Fitting a minibinder to a Sphingomonas DUF6950 protein

How does a small helical protein cover an oily surface that has charged groups mixed into it? That is the problem at this site on a DUF6950 family protein from Sphingomonas, where leucine, proline and methionine lie alongside acids, arginines and exposed backbone. A binder has to shield the nonpolar parts while leaving the polar ones either a partner or access to water.

Target sequence: MHDLERRAQAVRATLSHWQGKPFAYGAVDCVKVGAWHLRQMGHHLTLGLAKAGTYRSAKGAKRALTKAGHDSVAAALLAGGLEQIPLAMALPGDLVLAEGSHGLESVGILIGNGAIAGFHEDAPDAGLQVIRLNSFAPVEAWRA

Starting binder: MTEKQKSLIDFLLDFMAGGAQDEAVKLMAESLSDYIDAENIIAYLEEQAEKGKYPEEAKRLLEIVKKLQ

The predicted pose of the binder on its target:
């Protein structure tokens, strides 16, 4: 599959599957959505969540990553074989990370037109939403 | 050219409209040119440059695609 088709198909699949589902740690959260999206991009990784059991909070998600041997989402991405890239070089389908609370990064997916699929910090009950890049405020990107 | 192929070109034009850097656009244009015959891309972009939702982006992408030939 050509890279452009792979990216378009994965972005569409991720929005179709997750958009509008209410945020719930351990079920519908940015790390789980991110891992699911990476599988649509052809990556075979779980970001360590398969071994962690259930969690219901940001602190629980952080513990799940730590139990898998990762200090952060970025560390889990690196261990999964992804490479960090300049934010300006991110393509649709790539992951972007923003500062999060409780030592856990917020994960977004670049989808195009200056927008990402992610969760609004101020409105988690709205579920996965299309968010303007500037509103998500990413600090780094990862090549998917 | 198929509707799926037009949709992929529109996807790239939409990415460009969001202010994408030229180097990122070139990567996606290379992928597009590997997938769709350049003659078909050029014809579609000429139409989009005159009548499309993103006429300036279509003109810019047209130049990039022609240089890849």
């Amino acid at each position: 599959m050509h890279d452009l088709e792979r990216r378009a198909q994965a972005v569409r699949a991720t929005l179709s599957h997750w958009q509008g589902k209410p945020f719930a740690y351990g079920a519908v959260d940015c790390v789980k959505v991110g891992a699911w999206h990476l599988r649509q991009m052809g990556h075979h990784l779980t970001l360590g969540l398969a071994k962690a059991g259930t969690y219901r909070s940001a602190k629980g998600a952080k513990r799940a990553l730590t139990k898998a041997g990762h200090d952060s989402v970025a560390a889990a991405l690196l261990a999964g074989g992804l490479e960090q890239i300049p934010l300006a070089m991110a393509l649709p389908g790539d992951l972007v990370l923003a500062e999060g609370s409780h030592g856990l990064e917020s994960v977004g997916i670049l989808i195009g037109n200056g927008a990402i699929a992610g969760f609004h910090e101020d409105a988690p009950d709205a579920g996965l939403q299309v968010i303007r890049l500037n509103s998500f405020a990413p600090v780094e990107a990862w090549r998917a | 050219m198929t509707e799926k192929q037009k949709s992929l070109i529109d996807f790239l034009l939409d990415f460009m409209a969001g202010g994408a850097q030229d180097e990122a656009v070139k990567l996606m244009a290379e992928s597009l040119s590997d997938y769709i015959d350049a003659e078909n891309i050029i014809a579609y972009l000429e139409e989009q440059a005159e009548k499309g939702k993103y006429p300036e982006e279509a003109k810019r992408l047209l130049e990039i695609v022609k240089k890849l030939q």

Every structure and outcome here is computed, and no binding has been measured. Each variant is compared with the baseline, the best design so far. Residues belong to the binder unless marked as the target's.

1. What do L8W, D14L and D34T do together? In helix 1, Leu8 rests on target Leu4 and Glu5, and Asp14 on target Asn113; in helix 2, Asp34 grazes target His2. Prediction: The combination is damaging, and no reliable binding geometry emerges. Tryptophan may be too bulky at position 8, but its effect is not isolated.

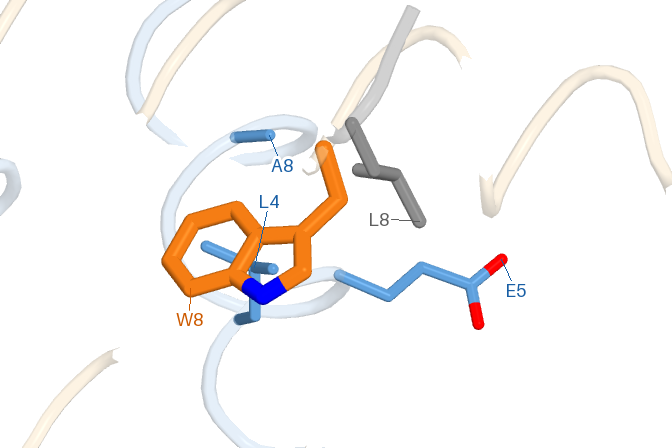
L8W overlaid on the baseline pose near target Leu4, Glu5 and Ala8, with the old side chain gray, the new one orange and target residues blue. Dashes in these pictures mark polar contacts in a single prediction; the discussion ignores those that don't recur across predictions.

2. What about D34L alone, replacing the aspartate that grazes target His2? Prediction: Leucine is tolerated, with no real change, and the baseline stays. It brushes the histidine just as lightly, so it probably buries little extra surface.

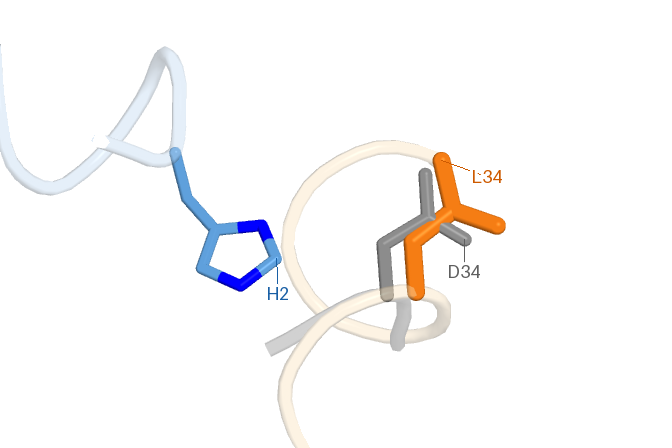
D34L beside target His2.

3. And D34E, which lengthens that same acid near target His2 by one carbon? Prediction: This is strongly advantageous and becomes the baseline. Glu34 still hardly reaches the histidine, while Met28 shifts from target Pro92 to target Arg7. These contacts do not explain so large a gain.

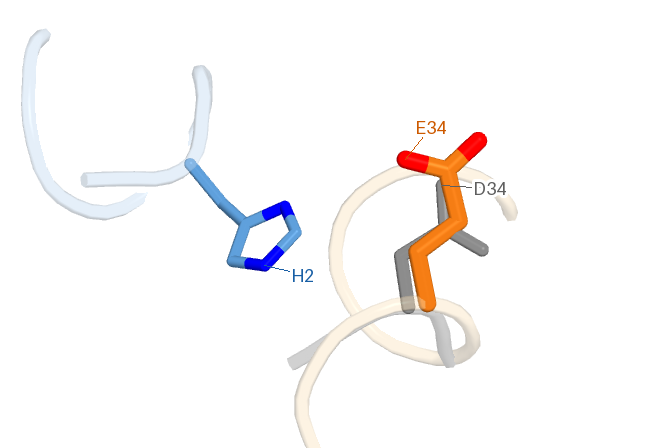
D34E beside target His2.

4. How do G18I, Q21S and S31L fare? Gly18 in helix 1 skims target Asn113 and Gly114, the loop residue Gln21 lies against target Ala88, and Ser31 in helix 2 hydrogen-bonds to the backbone of target Asp3 and Leu4. Prediction: The set is severely damaging and leaves the binder's placement uncertain. Leucine cannot make serine's side-chain hydrogen bonds, though either of the other mutations could also be responsible.

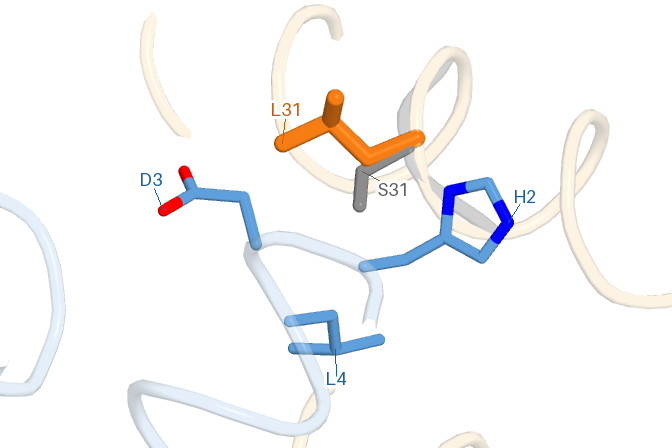
S31L overlaid on the baseline pose near target His2, Asp3 and Leu4.

5. What happens with L27W, where the helix 2 leucine lightly touches target Met89, Leu91 and Arg143? Prediction: Tryptophan is highly damaging, with no dependable model of the complex. Light contact need not mean spare room, and the rigid double ring may not fit.

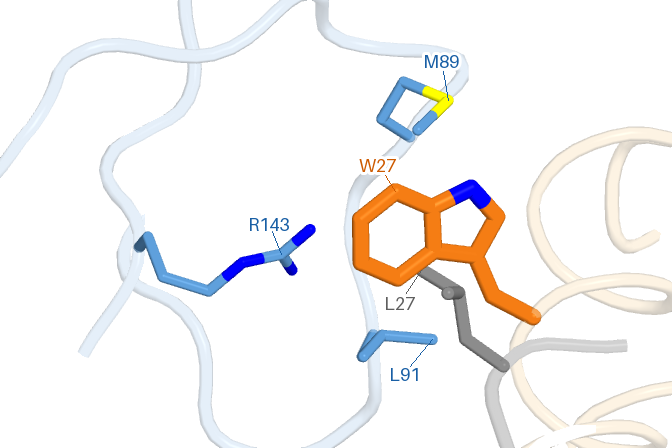
L27W with target Met89, Leu91 and Arg143.

6. What does S31K do in place of the serine bonded to the backbone of target Asp3 and Leu4? Prediction: The mutation is advantageous and is carried forward. Lys31 forms a salt bridge with target Asp3, makes a backbone hydrogen bond to target His2, and lies against target Leu4 and Leu91. Lysine plausibly suits this mixed patch because it has a nonpolar stem and a charged tip. Elsewhere, Leu12 and Phe15 gain packing, Phe11 and Met28 lose some, and Lys4 gives up its salt bridge with target Glu5.

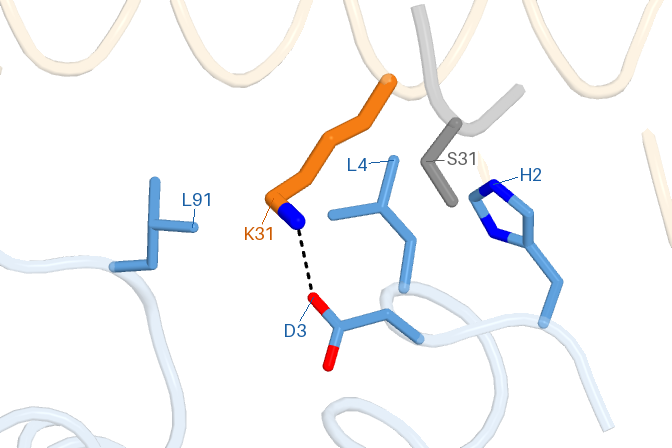
S31K with target His2, Asp3, Leu4 and Leu91.

7. What is the effect of E23F, where the helix 2 glutamate sits against target Ala88 and Met89? Prediction: It is strongly damaging. Phe23 keeps only the methionine contact, and neighbouring Ala24 loses its backbone hydrogen bond with target Ala88. The ring may displace this end of the helix, a cost that the returning salt bridge between Lys4 and target Glu5 apparently cannot offset.

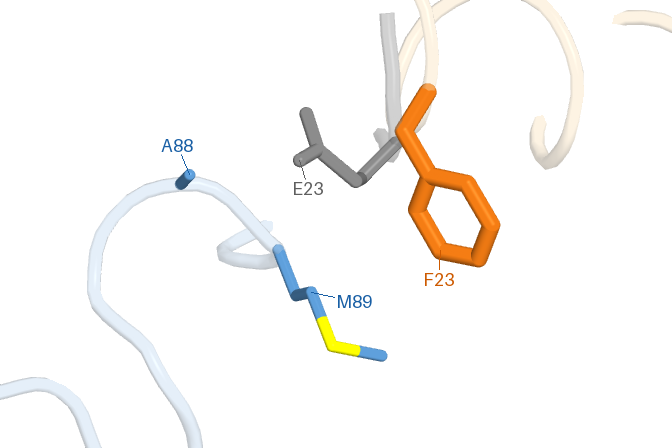
E23F with target Ala88 and Met89.

8. How does the design respond to D14Q, L32W and Y35R? Asp14 shares a backbone hydrogen bond with target Asn113. In helix 2, Leu32 covers target Leu4, while Tyr35 touches target His2 and Glu5 and hydrogen-bonds to the latter. Prediction: Together they are very damaging, and the binder has no convincing position. Crowding of target Leu4 by tryptophan is one possible cause among several.

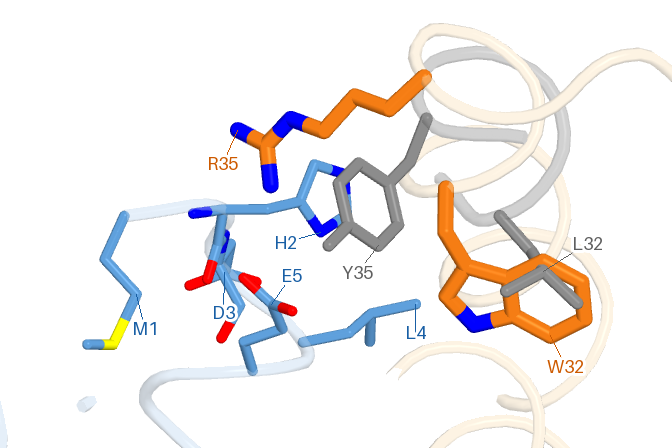
Y35R and L32W overlaid on the baseline pose near target Met1 through Glu5.

9. Does D14E alter anything, given the backbone bond between Asp14 and target Asn113? Prediction: The longer acid is tolerated, leaving the baseline in place. The bond persists, as is reasonable for one that uses no side-chain atoms.

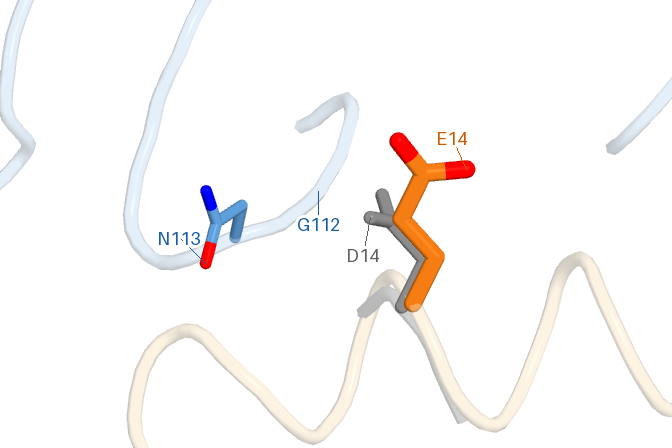
D14E with target Gly112 and Asn113.

10. What about S33M, at a helix 2 serine with no lasting target contact? Prediction: The swap is neutral and is not kept. Methionine finds no steady partner on the target either, which probably explains the indifference.

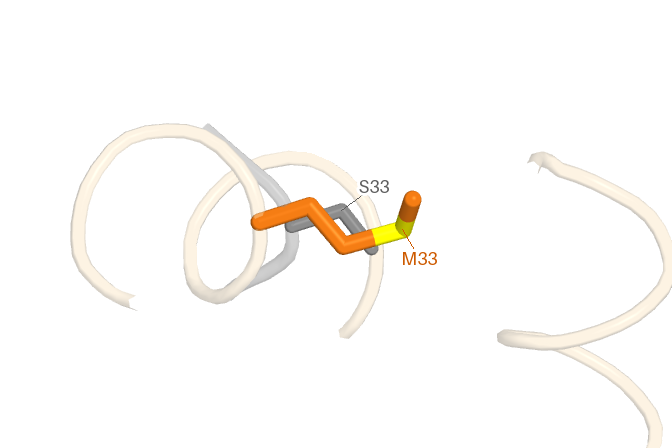
S33M, with no target residue near enough to draw.

11. What follows from F15L, where the helix 1 phenylalanine covers target Leu91, Pro92, Leu110 and Gly112? Prediction: Leucine is severely damaging, and no trustworthy bound arrangement remains. Being hydrophobic seems insufficient here; the patch may need the reach and flat face of a ring.

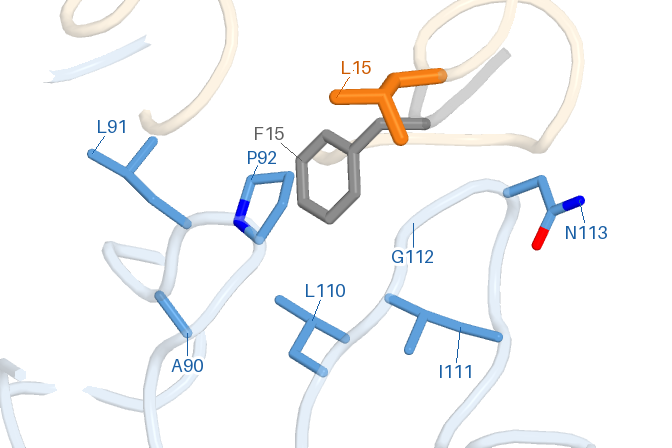
F15L with target residues including Leu91, Pro92, Leu110 and Gly112.

12. What comes of Y35L, E39K and I64Q? Tyr35 leans on target His2 and Glu5, hydrogen-bonding to the acid, whereas Glu39 in helix 3 and Ile64 in helix 4 have no steady target contact. Prediction: The trio is advantageous, and all three join the baseline. Leu35 keeps both packing contacts without the hydrogen bond, and Glu34 gains a hydrogen bond to target His2. Lys39 and Gln64 stay off the interface. The smaller leucine may let Glu34 settle, but no single mutation can take the credit.

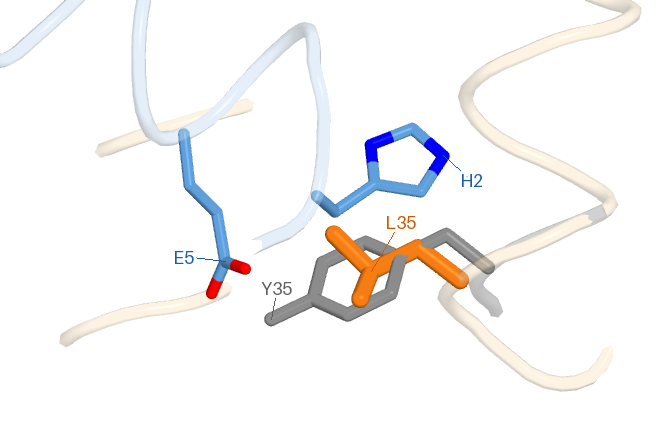
Y35L with target His2 and Glu5.

13. How does F11N fare, replacing a helix 1 ring that spans target Arg7, Ala8, Val11 and Pro92? Prediction: The change is strongly damaging. Asn11 holds none of those contacts, probably because it is too short and polar to bridge the target's helix and loop.

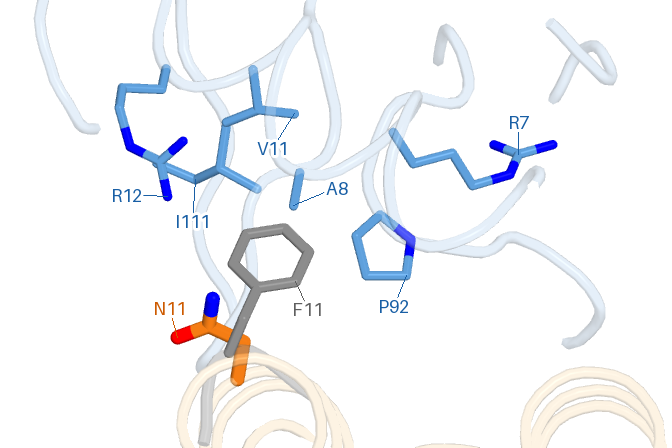
F11N with target residues including Arg7, Ala8, Val11 and Pro92.

14. What do S7W, E23L and L35Y do? Ser7 in helix 1 hydrogen-bonds to target Arg12, Glu23 meets target Ala88 and Met89, and Leu35 meets target His2 and Glu5. Prediction: This variant is highly damaging. Trp7 trades the hydrogen bond for packing against target Ala8 and Arg12, and Leu23 loses target Ala88. Tyr35 regains its bond to target Glu5, but Glu34 loses its bond to target His2 and Phe11 leaves target Arg7. Several losses may add up.

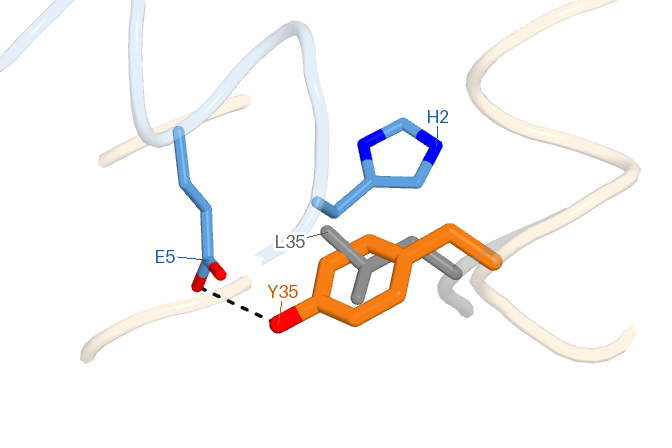
L35Y with target His2 and Glu5.

15. What if G18Q adds a side chain where glycine skims target Asn113 and Gly114? Prediction: The addition is damaging, even though Gln18 now rests against target Gly114. The contacts give no clear reason, although glycine may allow an easier approach to this loop.

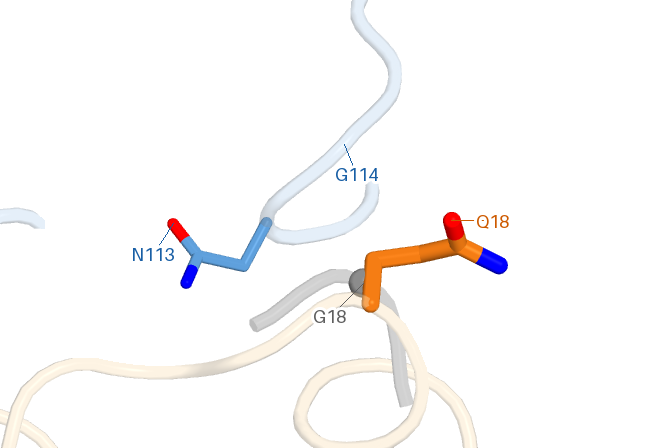
G18Q with target Asn113 and Gly114.

16. How about L8D, A17S and E23I? Leu8 lies on target Leu4 and Glu5, Ala17 in helix 1 brushes target Asn113, and Glu23 contacts target Ala88 and Met89. Prediction: The result is severely damaging, with no reliable docking. Asp8 would put a negative charge beside a nonpolar side chain and an acid, and Ile23 removes a glutamate that already appears important. Either could contribute.

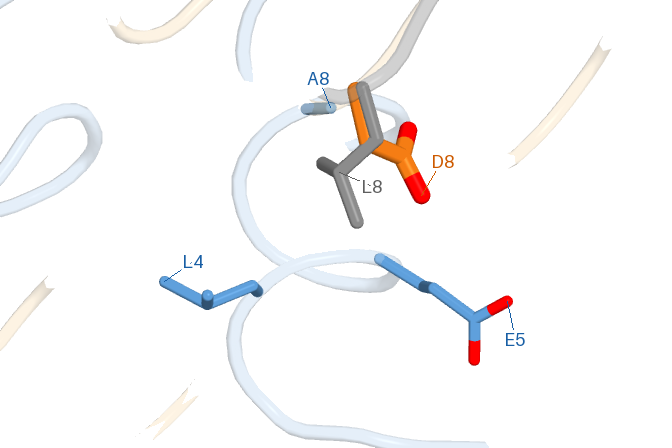
L8D overlaid on the baseline pose near target Leu4, Glu5 and Ala8.

17. What does F15Y do by adding a hydroxyl to the ring over target Leu91, Pro92, Leu110 and Gly112? Prediction: Tyrosine is tolerated but does not displace the baseline. It loses target Leu110, keeps the other contacts and hydrogen-bonds to the backbone of target Ala90. Set beside F15L, this suggests that the aromatic ring is what matters.

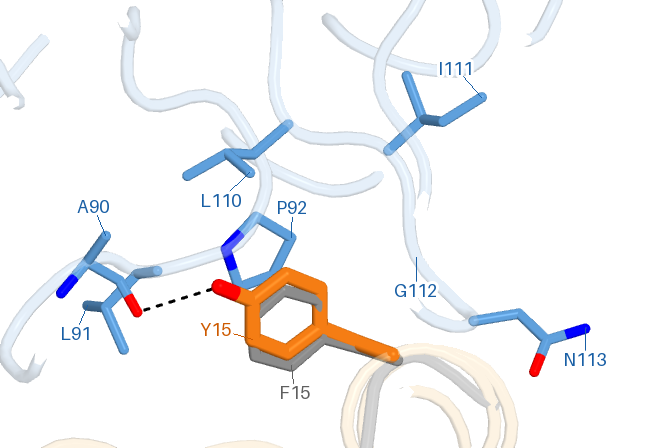
F15Y with target residues including Ala90, Leu91, Pro92 and Gly112.

The best design is variant 12, which carries S31K, D34E, Y35L, E39K and I64Q. It is predicted to be far better than the start, and its interface is modelled with confidence.

Final binder: MTEKQKSLIDFLLDFMAGGAQDEAVKLMAEKLSELIDAKNIIAYLEEQAEKGKYPEEAKRLLEQVKKLQ

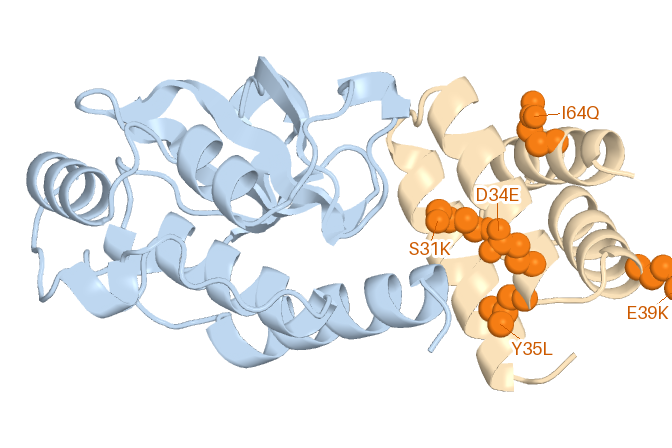
The final complex, with the target pale blue, the binder pale orange and the side chains that differ from the start as orange spheres.

For this target, the predictions favor two aromatic anchors on helix 1: phenylalanine at 11, and phenylalanine or tyrosine at 15, both meeting target Pro92. Around them, Leu8, Leu12 and Leu32 cover target Leu4, while Leu27 and Met28 cover target Leu91. On helix 2, they favor lysine at 31 to pair with target Asp3, glutamate at 34 near target His2, and glutamate at 23 against target Ala88 and Met89. Serine at 7 and leucine at 35 also fit, though they are tested only in combinations.

The changes to avoid, on these predictions, are removing either aromatic ring, putting tryptophan at 27, replacing Glu23 with a hydrophobic residue, and giving position 18 a large side chain.